Target, a thioredoxin-like protein from Pseudomonadota: MHRKLLPALVMAATAFSPALATAAELLMLEQPGCAWCARFNAEIAPAWPKTDEGRRAPLRRVDITMPWPEDLVDVRKERFTPTFVLMEDGKEVGRLIGYVGDEFFWFRIGELLSKLPADDS

Starting design, a 69-residue minibinder: GVEELEELYRMLKAGIDREEVERRLGRYLAEKGPPGGDARVAAEVAARMPRERFLRALKSQIRFADEAQ

The predicted pose of the binder on its target:
Amino acid sequence: MHRKLLPALVMAATAFSPALATAAELLMLEQPGCAWCARFNAEIAPAWPKTDEGRRAPLRRVDITMPWPEDLVDVRKERFTPTFVLMEDGKEVGRLIGYVGDEFFWFRIGELLSKLPADDS
Amino acid sequence: GVEELEELYRMLKAGIDREEVERRLGRYLAEKGPPGGDARVAAEVAARMPRERFLRALKSQIRFADEAQ
Repeated sequence: MHRKLLPALVMAATAFSPALATAAELLMLEQPGCAWCARFNAEIAPAWPKTDEGRRAPLRRVDITMPWPEDLVDVRKERFTPTFVLMEDGKEVGRLIGYVGDEFFWFRIGELLSKLPADDS
Repeated sequence: GVEELEELYRMLKAGIDREEVERRLGRYLAEKGPPGGDARVAAEVAARMPRERFLRALKSQIRFADEAQ
């Protein structure tokens, strides 16, 4: 009876809507010997993937002493570490330079995440 | 150091001079925090925090400063 869903599915453009294939991510620009990075790794990083924030923007580590990833050519390098860059659909939404403690991090990252399109609310 | 942060905590808890607490924290973090960034905006961020969250932030700063010594 009805076998031609393919044109409608193609016109729904699931294959033409790369936004469904892209996700937000939080870049952590880091380097060996970075004491403030170590504080983040102790205080935030273990919990990050278990939070709504972390599931929305999974953490991606970028060592600034290594070759810069090709997919980040449009992201401005930063020598201060840690630096957090919120990415959405391949574009930078904003960044936090430095880590000065968990309460300030949670407050500031919440402000950045509020700039993303609403998820379930 | 830690002694200054403890004074700021006591002031905020008592409801005294919140704007001064914000400014002094900003200066503290500009001097003692990581270079180059968000430490300099800490006063502006703190001004947007509910009081209870700001109290927790000061406690975290005290813990962080104590461990750095």

The site includes a target loop running from Gly98 to Gly101 and the helix that follows, which carries aromatic Phe104 and Phe107 among charged Asp102, Glu103, Arg108 and Glu111. Target Trp36, Arg39, Phe80 and Ile97 also take part. The binder meets this surface with helices 2, 3 and 4 and their connecting loops. All structures and outcomes here are computed from models of the interface, not measured.

## Trial 1

Asp38Met + Ala46Met underperforms the starting design in silico. Binder loop residue Asp38 hydrogen-bonds to the backbone of target Ile97 and pairs with target Arg108, while methionine instead rests on target Gly98 and Val100. In helix 3, Met46 reaches target Phe104 as Ala42 loses it. The lost polar bonds may outweigh the new packing.

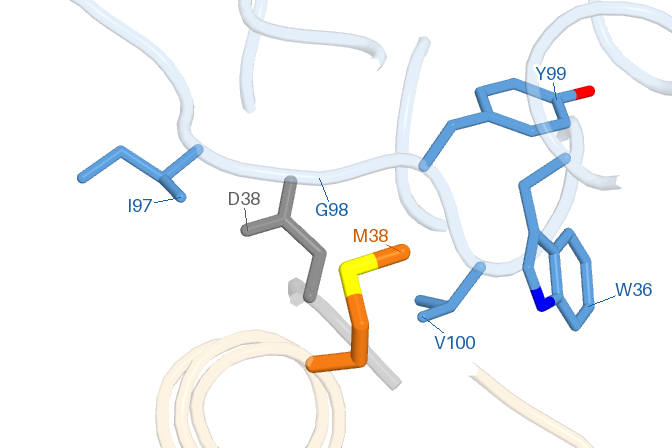
Asp38Met near target Ile97, Gly98 and Val100, with the old binder overlaid on the new pose (old side chain gray, new orange, target residues blue). Only one of the repeated predictions is pictured each time, with dashes for its possible hydrogen bonds; a bond that most other predictions lack is treated as absent in the text.

## Trial 2

With Pro35Phe, predicted binding is much weaker. This loop position leaves target Phe80 for target Val100, Phe104 and Arg108, and binder Asp38 loses its salt bridge. Proline's rigid ring probably maintains a loop shape that phenylalanine cannot.

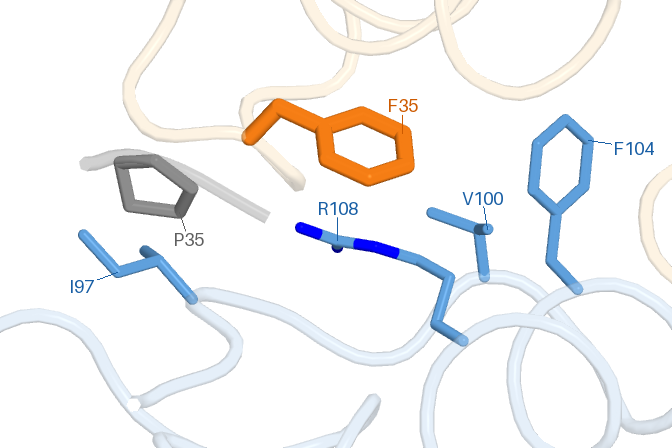
Pro35Phe near target Val100, Phe104 and Arg108, with the old binder overlaid on the new pose.

## Trial 3

Met49Trp + Gln61Trp underperforms by a wide margin in silico. Binder Met49, in a loop, lies against target Phe104 and Phe107, while Gln61 in helix 4 hydrogen-bonds to the backbone of target Val100. The variant cannot be placed reliably, so crowding by the large rings is only a possibility.

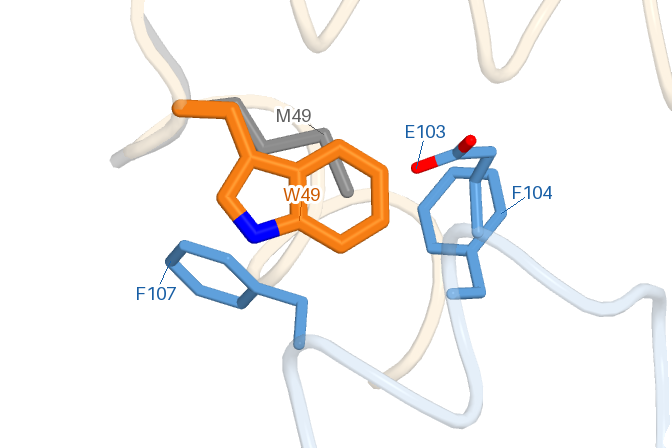
Met49Trp, superimposed on the earlier pose, beside target Phe104 and Phe107.

## Trial 4

Predicted binding is far weaker for Met49Glu + Phe64Gln. One replacement puts charge where methionine meets the target's two phenylalanines, and the other removes a helix 4 ring from target Trp36 and Arg39. Lost hydrophobic contact is a plausible cause, though no dependable complex emerges.

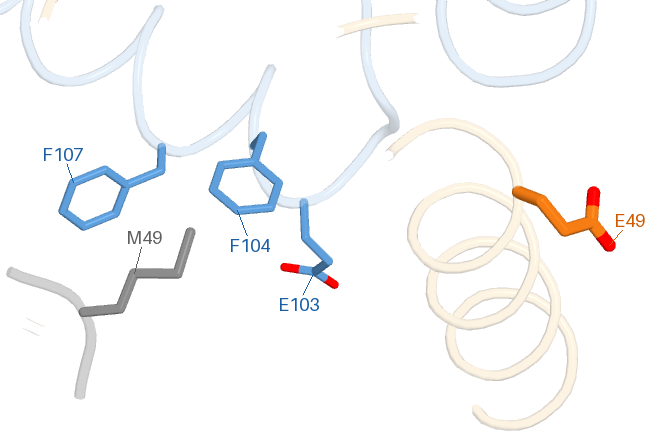
Met49Glu, superimposed on the earlier pose, beside target Glu103, Phe104 and Phe107.

## Trial 5

Pro35Tyr + Arg53Phe greatly underperforms in silico. The original residues touch target Phe80 from the loop and target Phe107 from helix 4, respectively, and the new contacts are uncertain. Trial 2 casts suspicion on an aromatic at binder position 35, but Arg53Phe may also contribute.

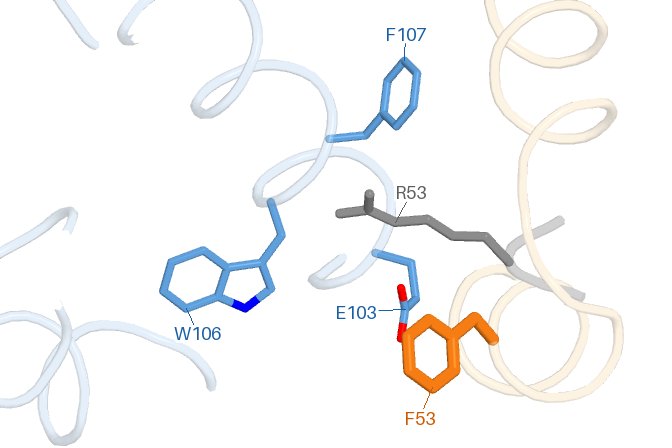
Arg53Phe, overlaid on the earlier pose, near target Trp106 and Phe107.

## Trial 6

Pro34Ala gives weaker predicted binding. The loop proline nestles against target Trp36, Gly98 and Val100, whereas alanine only grazes that tryptophan. The ring likely supplies both contact surface and backbone stiffness.

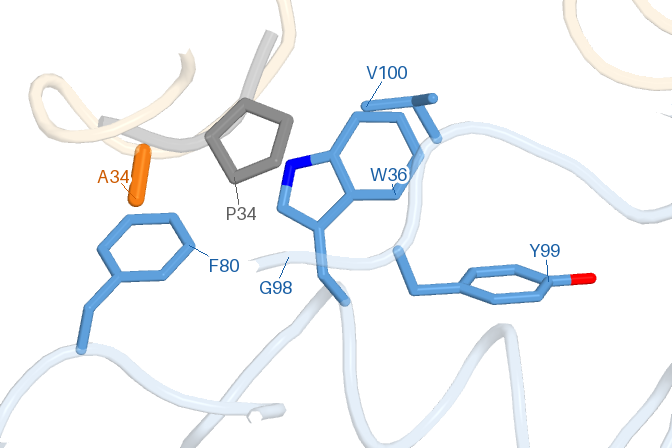
Pro34Ala with target Trp36, Gly98 and Val100.

## Trial 7

For Gly36Trp + Phe64Met, predicted binding is much weaker. Binder Gly36 only brushes target Phe80 and Ile97, but glycine may permit a loop conformation that tryptophan resists. Without a trustworthy model, this cannot be separated from changing the residue facing target Trp36 and Arg39.

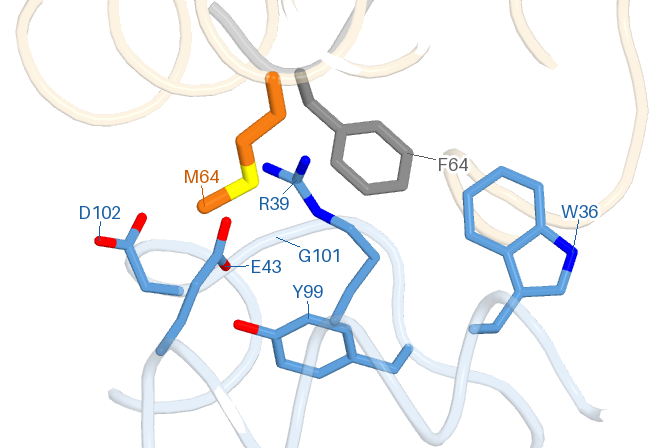
Phe64Met, overlaid on the earlier pose, near target Trp36 and Arg39.

## Trial 8

In silico, Ala57Val + Gln61Arg heavily underperforms. Both replacements enlarge helix 4 residues: Ala57 sits against target Glu103 and Phe104, and Gln61 bonds to the target backbone. Space may be limited here, although the variant's placement is unresolved.

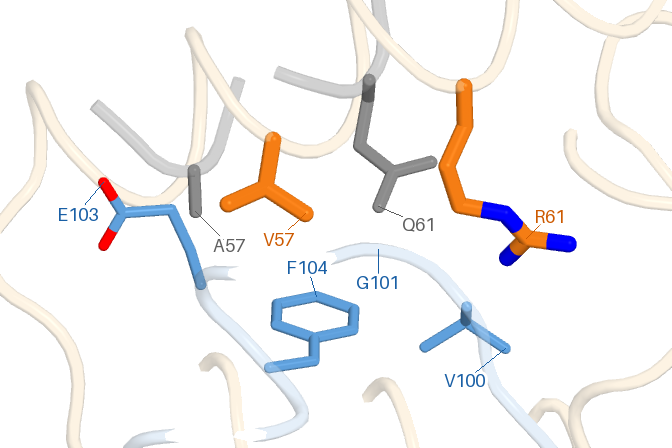
Ala57Val + Gln61Arg with target Val100, Glu103 and Phe104.

## Trial 9

Val45Glu weakens predicted binding. From helix 3, valine contacts target Phe104, Phe107 and Arg108. Glutamate forms a salt bridge with that arginine, but binder Asp38 loses its own. The new residue also leaves target Phe104 and approaches negatively charged target Glu111, so a nonpolar side chain appears to suit the position better.

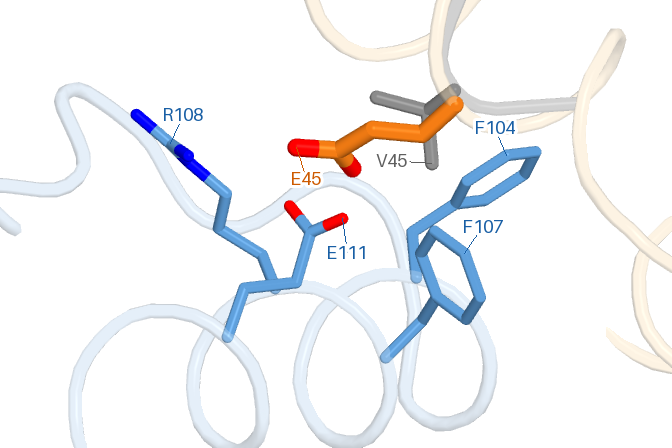
Val45Glu among target Phe104, Phe107, Arg108 and Glu111.

## Trial 10

Gly36Asn + Phe64Leu underperforms sharply in silico. As in trial 7, the loop glycine goes together with the ring against target Trp36 and Arg39. No credible bound arrangement results, so contacts cannot show which replacement is responsible.

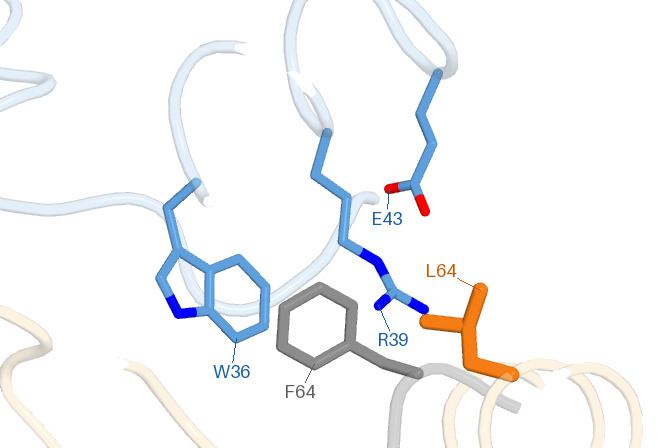
Phe64Leu with target Trp36, Arg39 and Glu43.

## Trial 11

Ser60Lys makes predicted binding far weaker. In helix 4, serine's hydrogen bond to target Asp102 becomes salt bridges with target Asp102 and Glu103. However, binder Arg63 and Asp38 lose their bridges, and binder Ala42 slips off target Phe104. The long lysine seems to gain its partners at the expense of the wider interface.

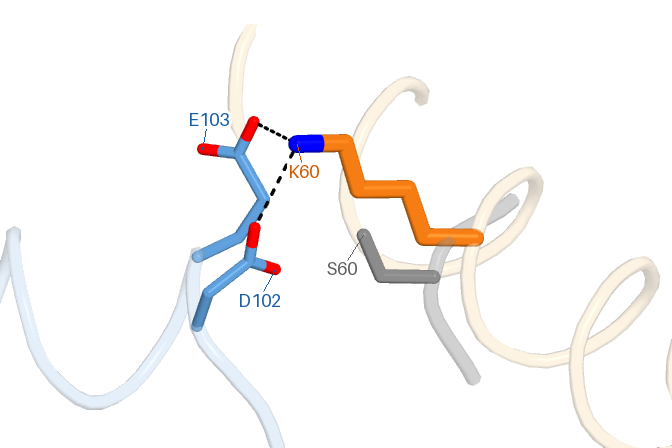
Ser60Lys facing target Asp102 and Glu103.

## Trial 12

Predicted binding is much weaker with Asp38Ser + Gln61His. Both original residues hydrogen-bond to the target backbone, at Ile97 and Val100 respectively. Their substitutes are polar too but may lack the necessary reach or geometry, which the uncertain model cannot confirm.

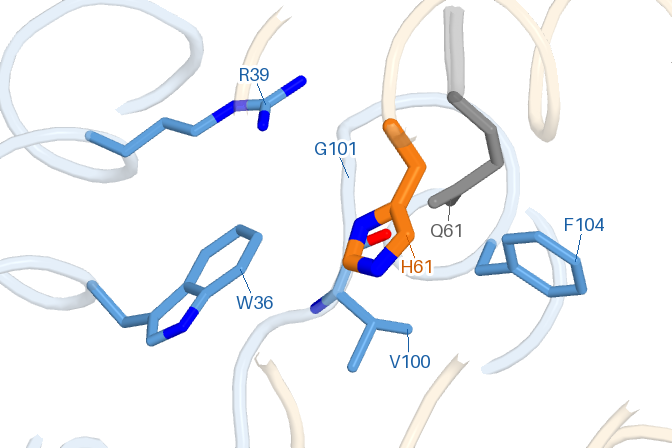
Gln61His near target Val100, Gly101 and Phe104.

## Trial 13

Met49His + Arg53Asn greatly underperforms in silico, leaving the starting sequence as the best design so far. Both original side chains lean on target Phe107, which the polar histidine and short asparagine may cover poorly. The variant has no well-defined bound position.

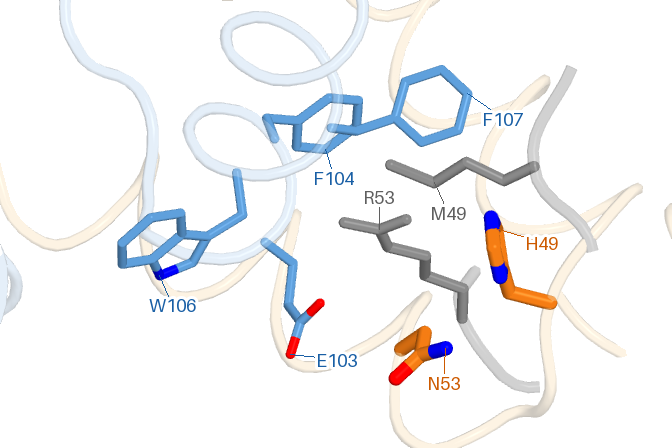
Met49His + Arg53Asn, superimposed on the earlier pose, near target Phe104 and Phe107.

## Trial 14

Phe64Ile far outperforms the starting design in silico and is carried forward. Isoleucine keeps contact with target Arg39 but not target Trp36. Binder Arg63 gains a salt bridge to target Glu43 while nearing target Arg39, and binder Asp38 and Ala42 lose contacts. A compact, branched side chain may seat helix 4 better, but the contacts do not explain so large a gain.

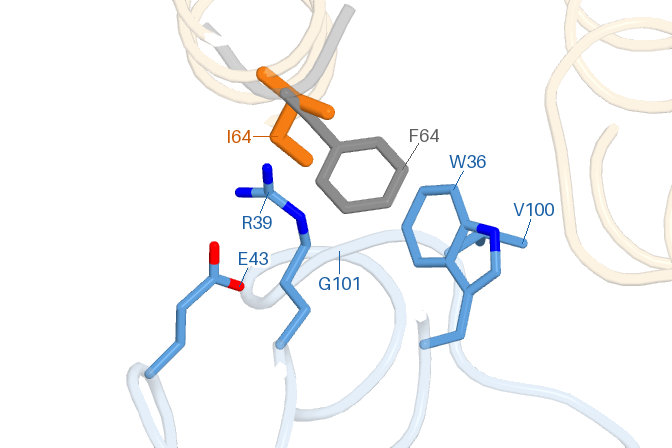
Phe64Ile with target Trp36, Arg39 and Glu43.

## Trial 15

Adding Ala42Met + Arg48Lys makes predicted binding stronger, and both replacements are kept. In helix 3, methionine settles against target Phe104, which alanine now hardly reaches. Lysine retains the contact with target Phe107 and the bridge to target Glu111, without arginine's close approach to positive target Arg108. Better packing, less repulsion or both could account for the gain.

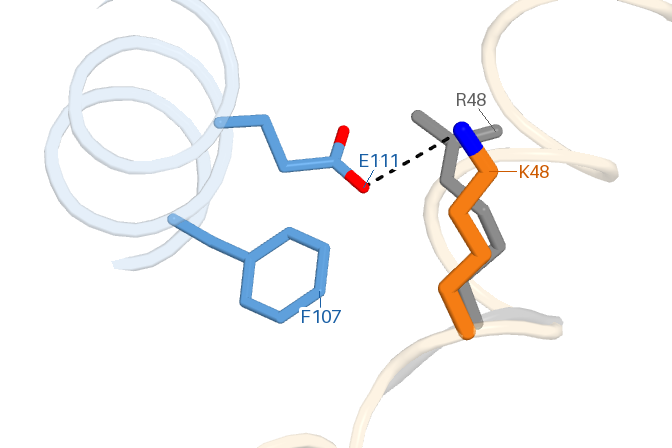
Arg48Lys with target Phe107 and Glu111.

## Trial 16

Gln61Lys underperforms the best design so far by a large margin in silico. No reliable complex is predicted, and losing glutamine's hydrogen bond to the backbone of target Val100 is a likely reason. This single replacement suggests that position 61 also contributes to the outcomes of trials 3, 8 and 12.

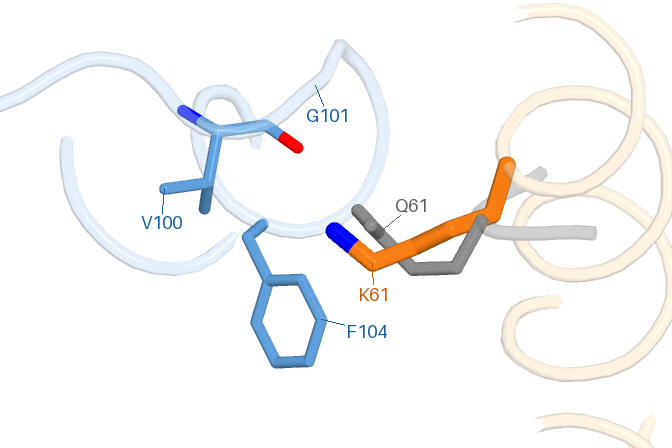
Gln61Lys, overlaid on the earlier pose, near target Val100, Gly101 and Phe104.

## Trial 17

With Gly37Val + Lys48Arg, predicted binding is stronger, and the pair is kept. Valine gives the binder loop a nonpolar contact with target Val100, where glycine has no consistent partner. The restored arginine keeps target Phe107 and lies along target Glu111 as well as pairing with it. Neither replacement is tested alone, so the credit cannot be divided.

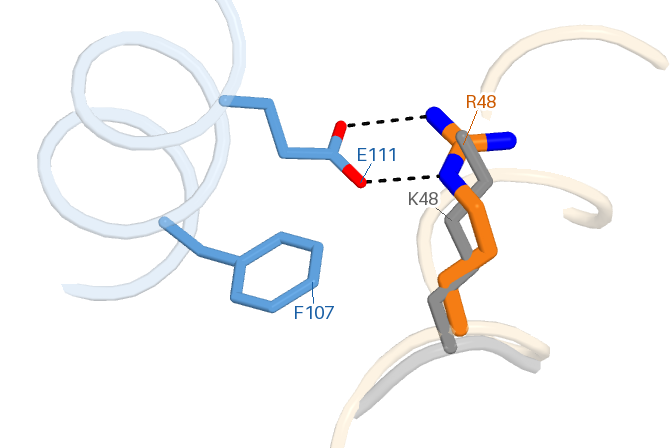
Lys48Arg with target Phe107 and Glu111.

## The resulting design

The overall best carries Gly37Val + Ala42Met + Phe64Ile, with a confidently modelled interface and much stronger predicted binding than the start.

Its sequence: GVEELEELYRMLKAGIDREEVERRLGRYLAEKGPPGVDARVMAEVAARMPRERFLRALKSQIRIADEAQ

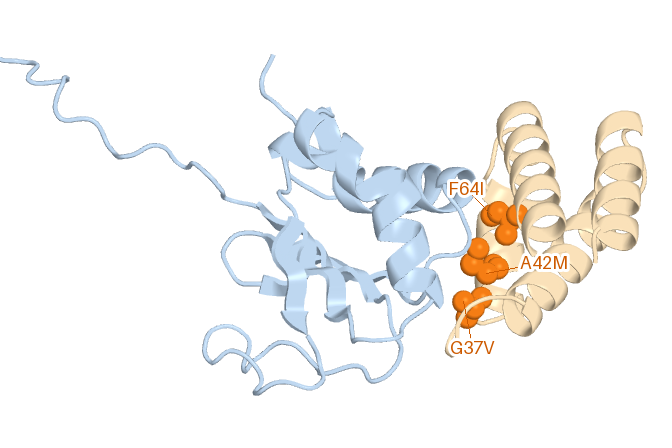
The whole final complex, with the target pale blue, the binder pale orange and the side chains from Gly37Val + Ala42Met + Phe64Ile as orange spheres.

The predictions favor nonpolar cover over target Val100, Phe104 and Phe107, supplied here by binder Leu25, Leu29, Val37, Met42, Val45, Met49 and Ala57. They also favor prolines at binder positions 34 and 35, and isoleucine over phenylalanine at 64, beside target Arg39.

Among polar contacts, the models prefer binder Gln61 bonded to the backbone of target Val100, and small binder Ser60 against target Asp102. Complementary charges complete the interface: binder Arg56 with target Glu103, binder Glu67 with target Arg39, and arginine or lysine at binder position 48 with target Glu111.

The predictions argue against replacing the loop prolines, putting an acid at binder position 45, or placing lysine at 60 or 61. Replacements of binder Gly36, Asp38, Met49, Arg53 and Ala57 also deserve caution, though they are tested only in pairs. On this surface, a new salt bridge is not favored when it displaces existing packing and polar contacts.